The target is an OmpA family protein from Burkholderiales: MVRALKPPPVRSRGLGRSLMVERAQIDLTVEFDFDSARLRPESLPLLDRLASAMKSDGLKGLRFRIEGHTDAVGSPDYNMKLSNRRAQSVGDFLGVQGVDQARLESVGKGASEPIVPADPLAAANRRVRIVTIE

The starting binder is an antibody Fv, with its heavy chain (HC) and light chain (LC) each numbered sequentially: VH: QVQLVESGGGVVQPGRSLRLSCAASGFTFSDSNMHWVRQAPGKGLEWVAIIWAGGGSTYYADSVKGRFTISRDNSKNTLHLQMNSLRAEDTAIYYCARENYRLEGYGGLEYIDVWGQGTTVTVSS VL: QSVLTQPPSVSEAPRQRVTISCSGSSSNKRIREINWYQQFPGKAPKLLIYYDDERASGVSDRFSGSKSGTSASLAISGLQSEDEAYYYCAAELFAFGVWVFGGGTKLTVL

A model of the two together, with the target as the first chain:
């Protein structure tokens, strides 16, 4: 977790300069109750490890965006609202585990950014993405 | 008519065990998440534990973790609470409670909707 | 300290309106959707309001709930002696099936 969320240095090497900014991010399978923003207990160990990583020397002082993602089942408006609530649930849990809420931004993406674009209904699209931000 | 009936309460010495039961009727028990909530004499309500409908997942309040075990028998529509290493602080009325949910424009909304009448546990030194 | 803070008691005359407040107590926690329960002495709690403002089946429209930011309220209009009871707010903490209750408010009808 720490390595995946640690921002890479923005550098040019050699004679060419490239303005490459790689986003430090991870995709997590966070279990929720059916059609709910309620976290399932199977996900708590993963989120505890995430909270520990965010508090570690390698990541302290960084800010993160918590993104909720759905598959394409259901209306876009419904999926946006559900994903937003799910992202907020993860953020709230991290806060209880000692991550400063000021370091966290929770947002829903609905089905707008599938990880498997060729199959918008795939279960892999149902995920929480953690993105390091400034 | 949805009904929850607790039993198994009593007077016990500190360090002993008790097993509470809750008989459920009038709904599809196996579809519902179930809770125990307790109330010490003259005090407010304190959540104790949840057991999920599927998979048998559980979670506990810190005050009881490692001492209490929530379980269910879906074939008999019963919920249980095994209480080990009882302390004076565990003296309370123990309520069995059903969780319900309603679909709204915001997704599912969970809430505790039905309570049993409670069974009294007294831990007396 | 309770995560949800309620006044220990409120009182009002018959046929008047009373409100009972419920506030989150920590800056690191958002107050979630609030449920309200009525409990008469020696009886089990009964659901009045869920999801901040939805009345449970069979509950009089004299009972209403509202929430603004970190504070929620139960309002009871047309007070009757039968409304004299303890009232508890409750919310899901951490969004994973853990519930917290306010300390309860004793309503006295004068």
């Amino acid at each position: 977790m720490v390595r995946a969320l640690k921002p890479p240095p923005v550098r040019s090497r050699g004679l060419g300069r490239s303005l490459m900014v790689e986003r430090a991010q991870i995709d997590l399978t966070v279990e929720f109750d059916f059609d709910s923003a309620r976290l399932r207990p199977e996900s708590l160990p993963l989120l505890d490890r995430l909270a520990s990583a965010m508090k570690s020397d390698g990541l302290k002082g960084l800010r993160f965006r918590i993104e909720g993602h759905t598959d394409a089942v259901g209306s876009p408006d419904y999926n946006m609202k559900l994903s937003n609530r799910r992202a907020q649930s993860v953020g709230d849990f991290l806060g209880v585990q000692g991550v400063d809420q000021a370091r966290l931004e929770s947002v829903g993406k609905g089905a707008s950014e599938p990880i498997v674009p060729a199959d918008p209904l795939a279960a892999a699209n149902r995920r929480v993405r953690i993105v390091t931000i400034e | 008519q949805v009904q929850l009936v607790e039993s198994g309460g009593g007077v016990v010495q500190p360090g002993r065990s008790l097993r509470l039961s809750c008989a459920a009727s009038g709904f599809t028990f196996s579809d519902s998440n179930m809770h125990w909530v307790r109330q010490a004499p003259g005090k407010g309500l304190e959540w104790v534990a949840i057991i999920w409908a599927g998979g048998g997942s559980t979670y506990y309040a810190d005050s009881v973790k490692g001492r209490f075990t929530i379980s269910r028998d879906n074939s008999k529509n019963t919920l249980h609470l095994q209480m080990n290493s009882l302390r004076a602080e565990d003296t309370a009325i123990y309520y069995c409670a059903r969780e319900n949910y309603r679909l709204e424009g915001y997704g599912g909304l969970e809430y505790i909707d039905v309570w049993g009448q409670g069974t009294t546990v007294t831990v007396s030194s | 300290q309770s995560v949800l803070t309620q006044p220990p008691s409120v009182s009002e005359a018959p046929r008047q309106r009373v409100t009972i407040s419920c506030s989150g107590s920590s800056s690191n926690k958002r107050i979630r959707e609030i449920n309200w329960y009525q409990q008469f002495p020696g009886k089990a709690p009964k659901l009045l309001i869920y999801y901040d403002d939805e009345r449970a089946s069979g509950v009089s429209d004299r009972f209403s709930g509202s929430k603004s930011g970190t504070s929620a309220s139960l309002a009871i209009s047309g007070l009757q002696s039968e409304d004299e009871a303890y009232y508890y707010c409750a919310a899901e903490l951490f969004a994973f099936g853990v519930w917290v209750f306010g300390g309860g408010t004793k309503l006295t009808v004068l």

All structures and binding changes here are computed predictions, not measurements.

## Step 1: HC E99Y

HC E99, in CDR-H3, has no known contacts because the starting design cannot be placed reliably on the target. What is the predicted binding outcome of E99Y? A reduction. The variant's position is just as uncertain, so no contact explains the result. The starting design remains the parent.

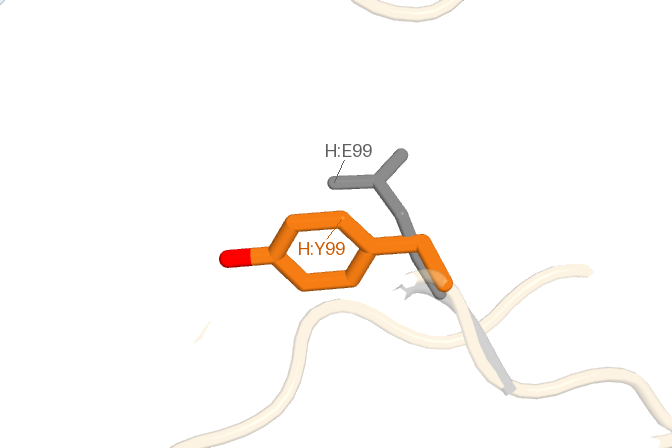
HC E99Y with the old binder overlaid on the new pose, old side chain gray and new orange, and no target residue (blue in these close-ups) near enough to draw. Each close-up shows one of several predicted models, with close polar atoms joined by dashes; a bond that most other predictions lack is treated as absent in the text.

## Step 2: LC E92R

LC E92, in CDR-L3, likewise has no established partner. After E92R reverses its charge, is the binder predicted to bind more or less avidly? Less avidly, it seems. There is still no dependable pose to show why, and the glutamate stays.

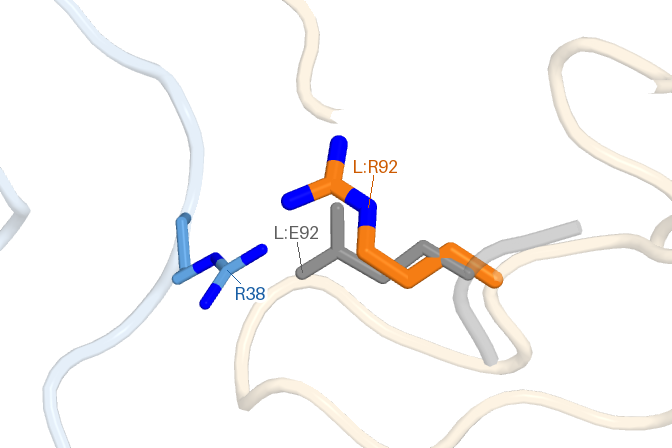
LC E92R with target R38.

## Step 3: LC F94V and F96L

These two CDR-L3 phenylalanines also lack defined contacts. What is the verdict on F94V with F96L? Strongly favorable: predicted binding improves greatly, and this becomes the parent.

A credible complex now appears. LC V94 rests against target F93 and V96, while LC L96 nestles among target L39, L44 and F93. Smaller hydrophobic side chains probably fit this greasy patch better than bulky rings, though neither change can take the credit alone.

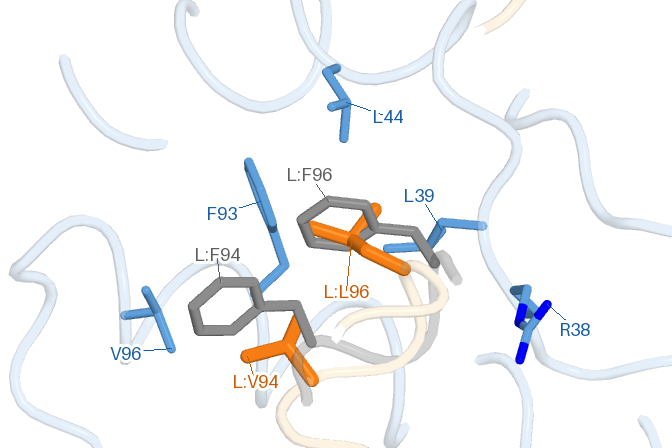
LC F94V and F96L with target R38, L39, L44, F93 and V96.

## Step 4: HC S57Y and LC L96E

HC S57, in CDR-H2, touches target P41 and hydrogen bonds to E42, while LC L96 sits against target L39, L44 and F93. Is the S57Y, L96E variant an upgrade or a downgrade? A steep predicted downgrade, so the parent stands.

The model can no longer place the binder reliably. Burying a charge in a hydrophobic patch is probably costly, and tyrosine may be too large for the serine's spot.

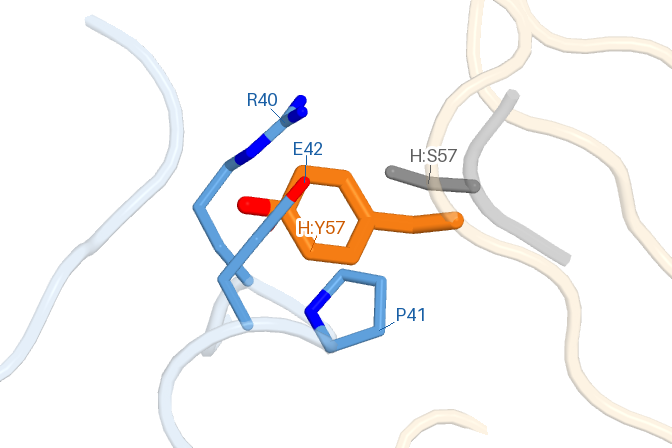
HC S57Y overlaid on the parent's pose, with target R40, P41 and E42.

## Step 5: HC N33D and Y106I

HC N33, in CDR-H1, grazes target D33 and R38. HC Y106, in CDR-H3, lies against target K81 and R85. Do N33D and Y106I reduce predicted affinity? Yes, sharply, and both are dropped.

The pose becomes uncertain. The new aspartate may repel target D33, and isoleucine may cover the long lysine and arginine side chains less well than a ring does.

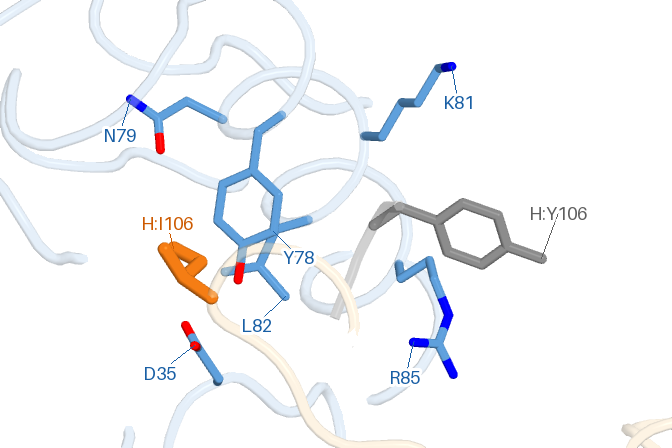
HC Y106I overlaid on the parent's pose, with target residues including Y78, K81 and R85.

## Step 6: HC E104R and Y106L

HC E104, in CDR-H3, has no consistent target contact, while HC Y106 leans on target K81 and R85. If we introduce E104R and Y106L, does predicted binding go down? Yes, it drops, and the parent is kept.

HC R104 finds no partner, and HC L106 reaches target K81 but loses R85. This again suggests a preference for the ring, although extra positive charge near a basic helix could also hurt.

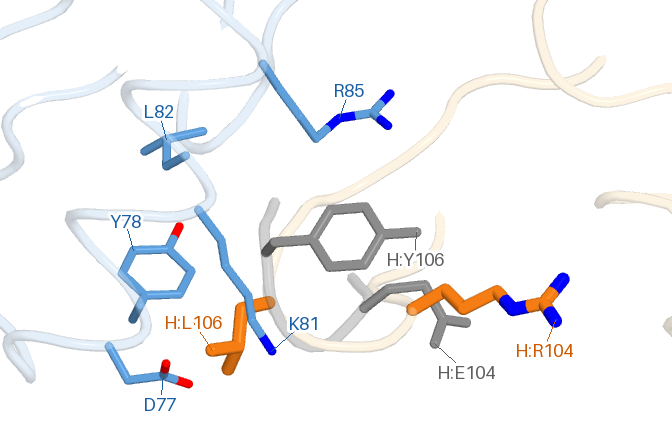
HC E104R and Y106L with target D77, Y78, K81, L82 and R85.

## Step 7: HC G107S and LC N28D

HC G107, in CDR-H3, brushes target D35, Y78 and R85, and LC N28, in CDR-L1, just reaches target Q101. What do G107S and N28D do to predicted binding? They reduce it, so neither is kept.

HC S107 gains a hydrogen bond to target R85, but HC Y106 loses its contact with that arginine, and LC D28 has no regular partner. The new bond may come at the expense of better packing.

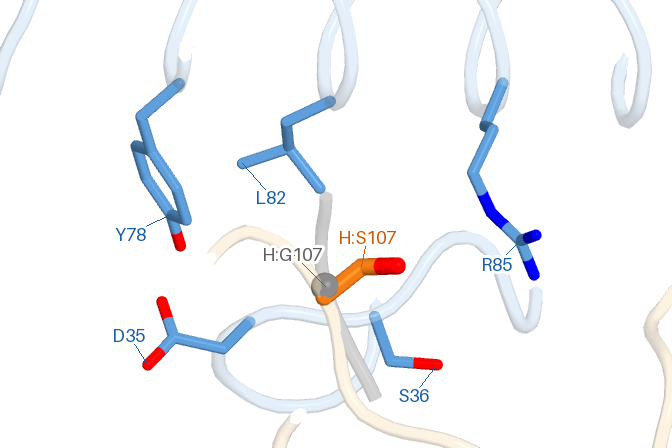
HC G107S with target D35, S36, Y78, L82 and R85.

## Step 8: HC L109V and LC G97P

HC L109, in CDR-H3, presses against target R85, while LC G97, in CDR-L3, only skims target R38. After L109V and G97P, is the binder expected to bind more or less avidly? Far more avidly, it seems, making this the new parent.

LC P97 now sits against target R38, while HC V109 has no lasting contact. HC Y101 gains hydrogen bonds to the backbone of target F34 and D35, and LC R30 settles against target D92. In exchange, LC V94 leaves target V96, LC L96 leaves target L39, and LC A95 loses its backbone hydrogen bond to that same L39. Proline may stiffen the loop in a useful shape, but the two changes are not tested separately.

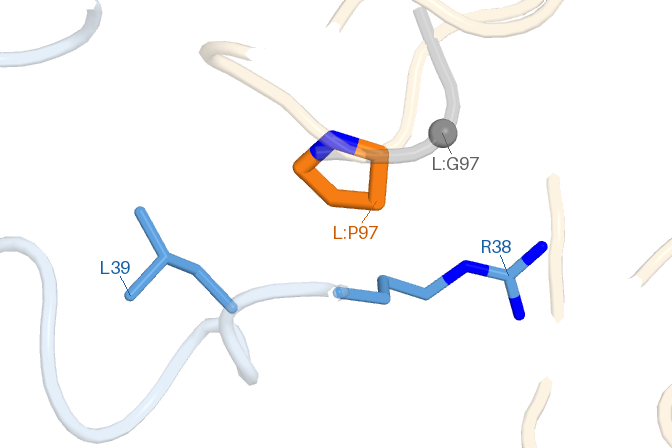
LC G97P with target R38 and L39.

## Step 9: HC W52Y and LC A95G

HC W52, in CDR-H2, hydrogen bonds to target D33 and lies against D33, R40 and P41. LC A95, in CDR-L3, touches target D92 and F93. How do W52Y and A95G fare? Very unfavorably, with much weaker predicted binding, and the parent stays.

No reliable pose remains. Tyrosine probably cannot reproduce tryptophan's broad face and hydrogen bond geometry, while glycine removes a methyl group and may loosen its loop.

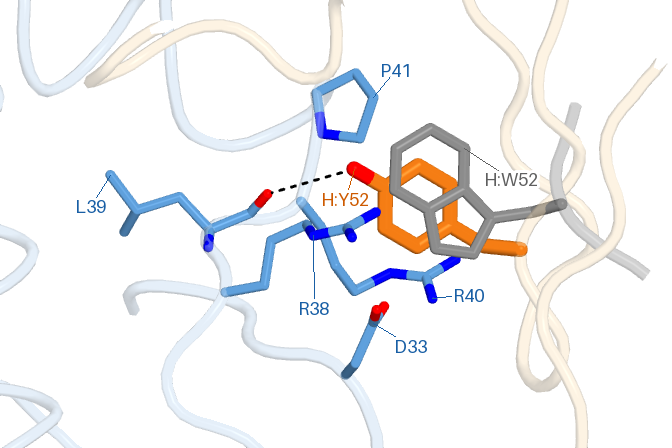
HC W52Y with target D33, R38, L39, R40 and P41.

## Step 10: HC Y101E and LC R32I

HC Y101, in CDR-H3, hydrogen bonds to the backbone of target F34 and D35. LC R32, in CDR-L1, rests on target A37 and hydrogen bonds to its backbone and to S89, despite the like charge of target R85 nearby. Is Y101E with R32I an upgrade or a downgrade? A large predicted downgrade, and both are discarded.

The binder's placement becomes doubtful. Isoleucine cannot make the arginine's hydrogen bonds, and glutamate may be unwelcome beside target D35.

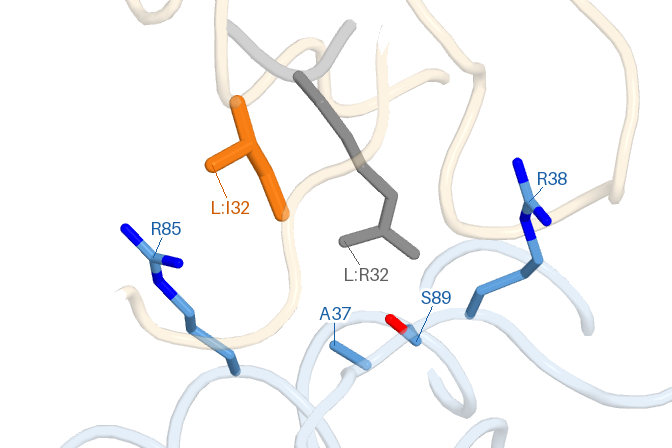
LC R32I with target A37, R38, R85 and S89.

## Step 11: LC K29Y

LC K29, in CDR-L1, makes no persistent contact with the target. Does K29Y reduce affinity? No, predicted affinity increases, and this becomes the parent.

LC Y29 lies against target V96. Covering that hydrophobic side chain apparently outweighs the packing lost between LC R30 and target D92, and between LC V94 and target S89.

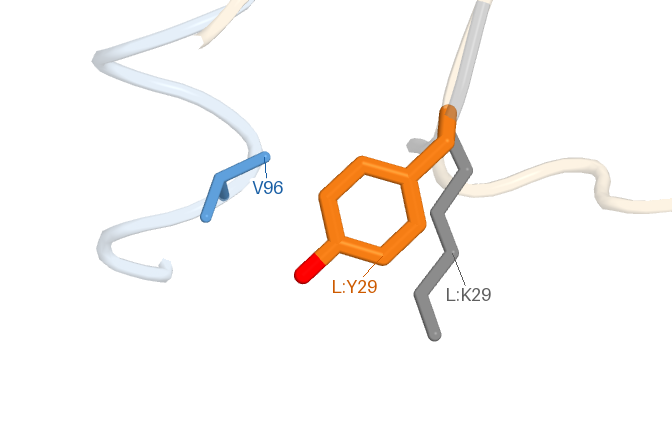
LC K29Y with target V96.

## Step 12: HC W52V and Y59I

In this parent, HC W52 hydrogen bonds to target D33 and contacts R38, R40 and P41. Its CDR-H2 neighbor HC Y59 covers target P41 and L44. With W52V and Y59I, does predicted binding go down? Yes, it plunges, so both aromatics stay.

The complex loses its well-defined pose. Short, branched side chains probably cannot span the surface that the rings cover, and valine offers target D33 no hydrogen bond.

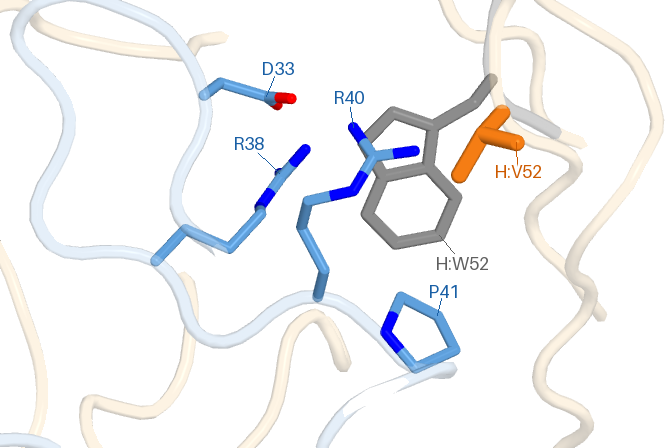
HC W52V with target D33, R38, R40 and P41.

## Step 13: HC Y59M and LC E92H

HC Y59 covers target P41 and L44, while LC E92 lies against target R38 and forms a salt bridge with it. What is the predicted outcome of Y59M and E92H? A large reduction, leaving the parent in place.

HC M59 keeps target P41 but loses L44, and LC H92 makes only a hydrogen bond to target R38. HC W52 and S57 also lose some packing. Gains elsewhere, including a salt bridge from LC R32 to target D92, do not appear to compensate.

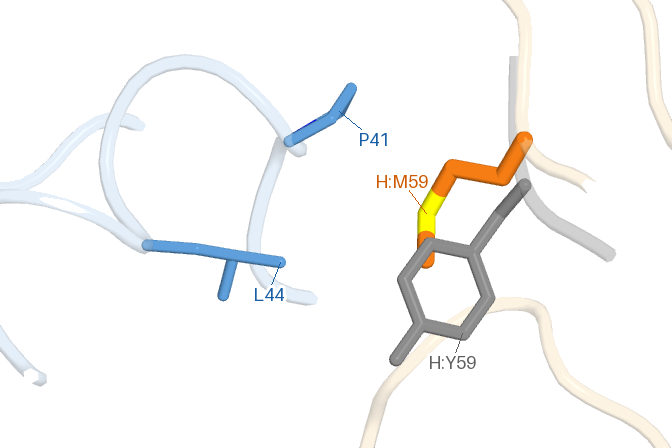
HC Y59M with target P41 and L44.

## Step 14: HC Y59V and LC R32T

HC Y59 again starts on target P41 and L44, and LC R32 hydrogen bonds to target A37 and S89. After Y59V and R32T, is predicted binding more or less avid? Much less, and neither change is carried forward.

HC V59, like methionine, reaches target P41 but not L44. LC T32 has no stable contact, and HC W52, HC S57 and LC V94 all lose some packing. Both replacements look too short for their jobs.

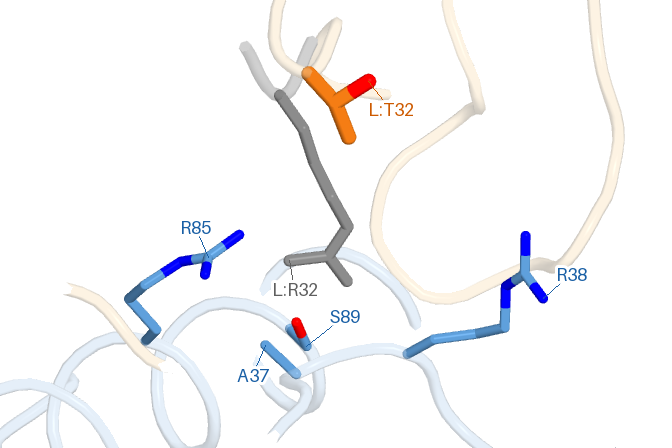
LC R32T with target A37, R38, R85 and S89.

## Step 15: HC G105D and LC Y29F

HC G105, in CDR-H3, lightly touches target Y78, and LC Y29 rests on target V96. What is the verdict on G105D with Y29F? Neutral. Predicted binding is about the same, and the parent is retained.

LC F29 keeps the contact with target V96, suggesting that the hydroxyl is dispensable. HC D105 forms a salt bridge with target K81 and HC L103 meets target Y78, but HC W52 loses target R38. These effects may cancel.

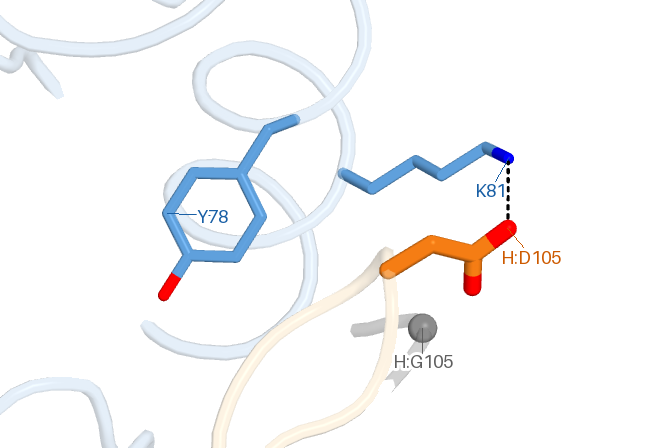
HC G105D with target Y78 and K81.

## Step 16: LC Y29L and R30Y

LC Y29 sits against target V96, and its CDR-L1 neighbor LC R30 forms a salt bridge with target D92. Is the Y29L, R30Y variant an upgrade or a downgrade? A major predicted downgrade, so the parent stays.

LC L29 scarcely reaches target V96, and LC Y30 touches target D92 but has no charge to pair with it. HC W52 and L103 also lose packing. Weakening both CDR-L1 contacts probably outweighs the new ones made by LC V94 and A95.

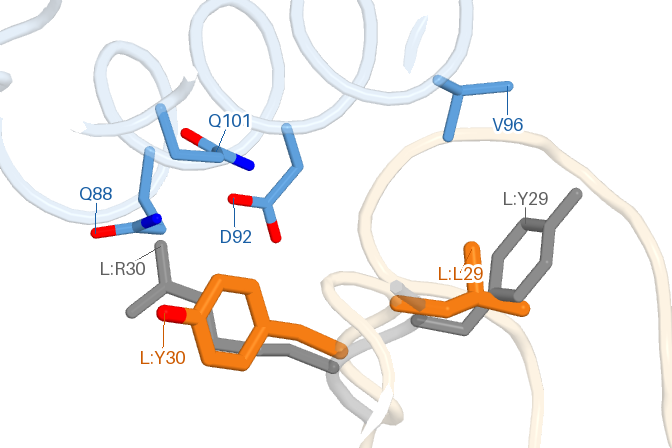
LC Y29L and R30Y with target Q88, D92, V96 and Q101.

## What this target wants

The best design comes from step 11 and carries HC L109V with LC K29Y, F94V, F96L and G97P. It has a confidently modelled interface and far better predicted binding than the start.

Its sequence is: VH: QVQLVESGGGVVQPGRSLRLSCAASGFTFSDSNMHWVRQAPGKGLEWVAIIWAGGGSTYYADSVKGRFTISRDNSKNTLHLQMNSLRAEDTAIYYCARENYRLEGYGGVEYIDVWGQGTTVTVSS VL: QSVLTQPPSVSEAPRQRVTISCSGSSSNYRIREINWYQQFPGKAPKLLIYYDDERASGVSDRFSGSKSGTSASLAISGLQSEDEAYYYCAAELVALPVWVFGGGTKLTVL

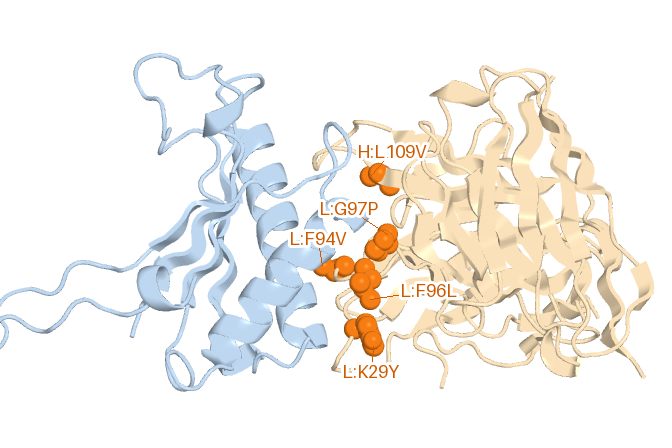
The final complex, with the target pale blue, the binder pale orange and side chains that differ from the start as orange spheres.

Along the target helix carrying Q88, D92, F93 and V96, the predictions favor compact hydrophobic residues at LC 94 to 96 and an aromatic ring at LC 29. Around target D33 and R38 to L44, they favor the large aromatics HC W52 and Y59, alongside the small, hydrogen-bonding HC S57. Tyrosine also seems preferable at HC 106, against target K81.

Target R38 is a hub, forming salt bridges with HC E99 and LC E92 and resting against LC P97. Replacing either glutamate alone in the starting design lowers predicted binding. The predictions also favor arginine at LC 30, for target D92, and at LC 32, for target A37 and S89.

Most changes come in pairs, so individual roles remain inferences. Still, the predictions argue against shrinking the CDR-H2 aromatics, putting charge at LC 96, or giving up established charge pairs, and a new polar contact does not by itself ensure a predicted gain.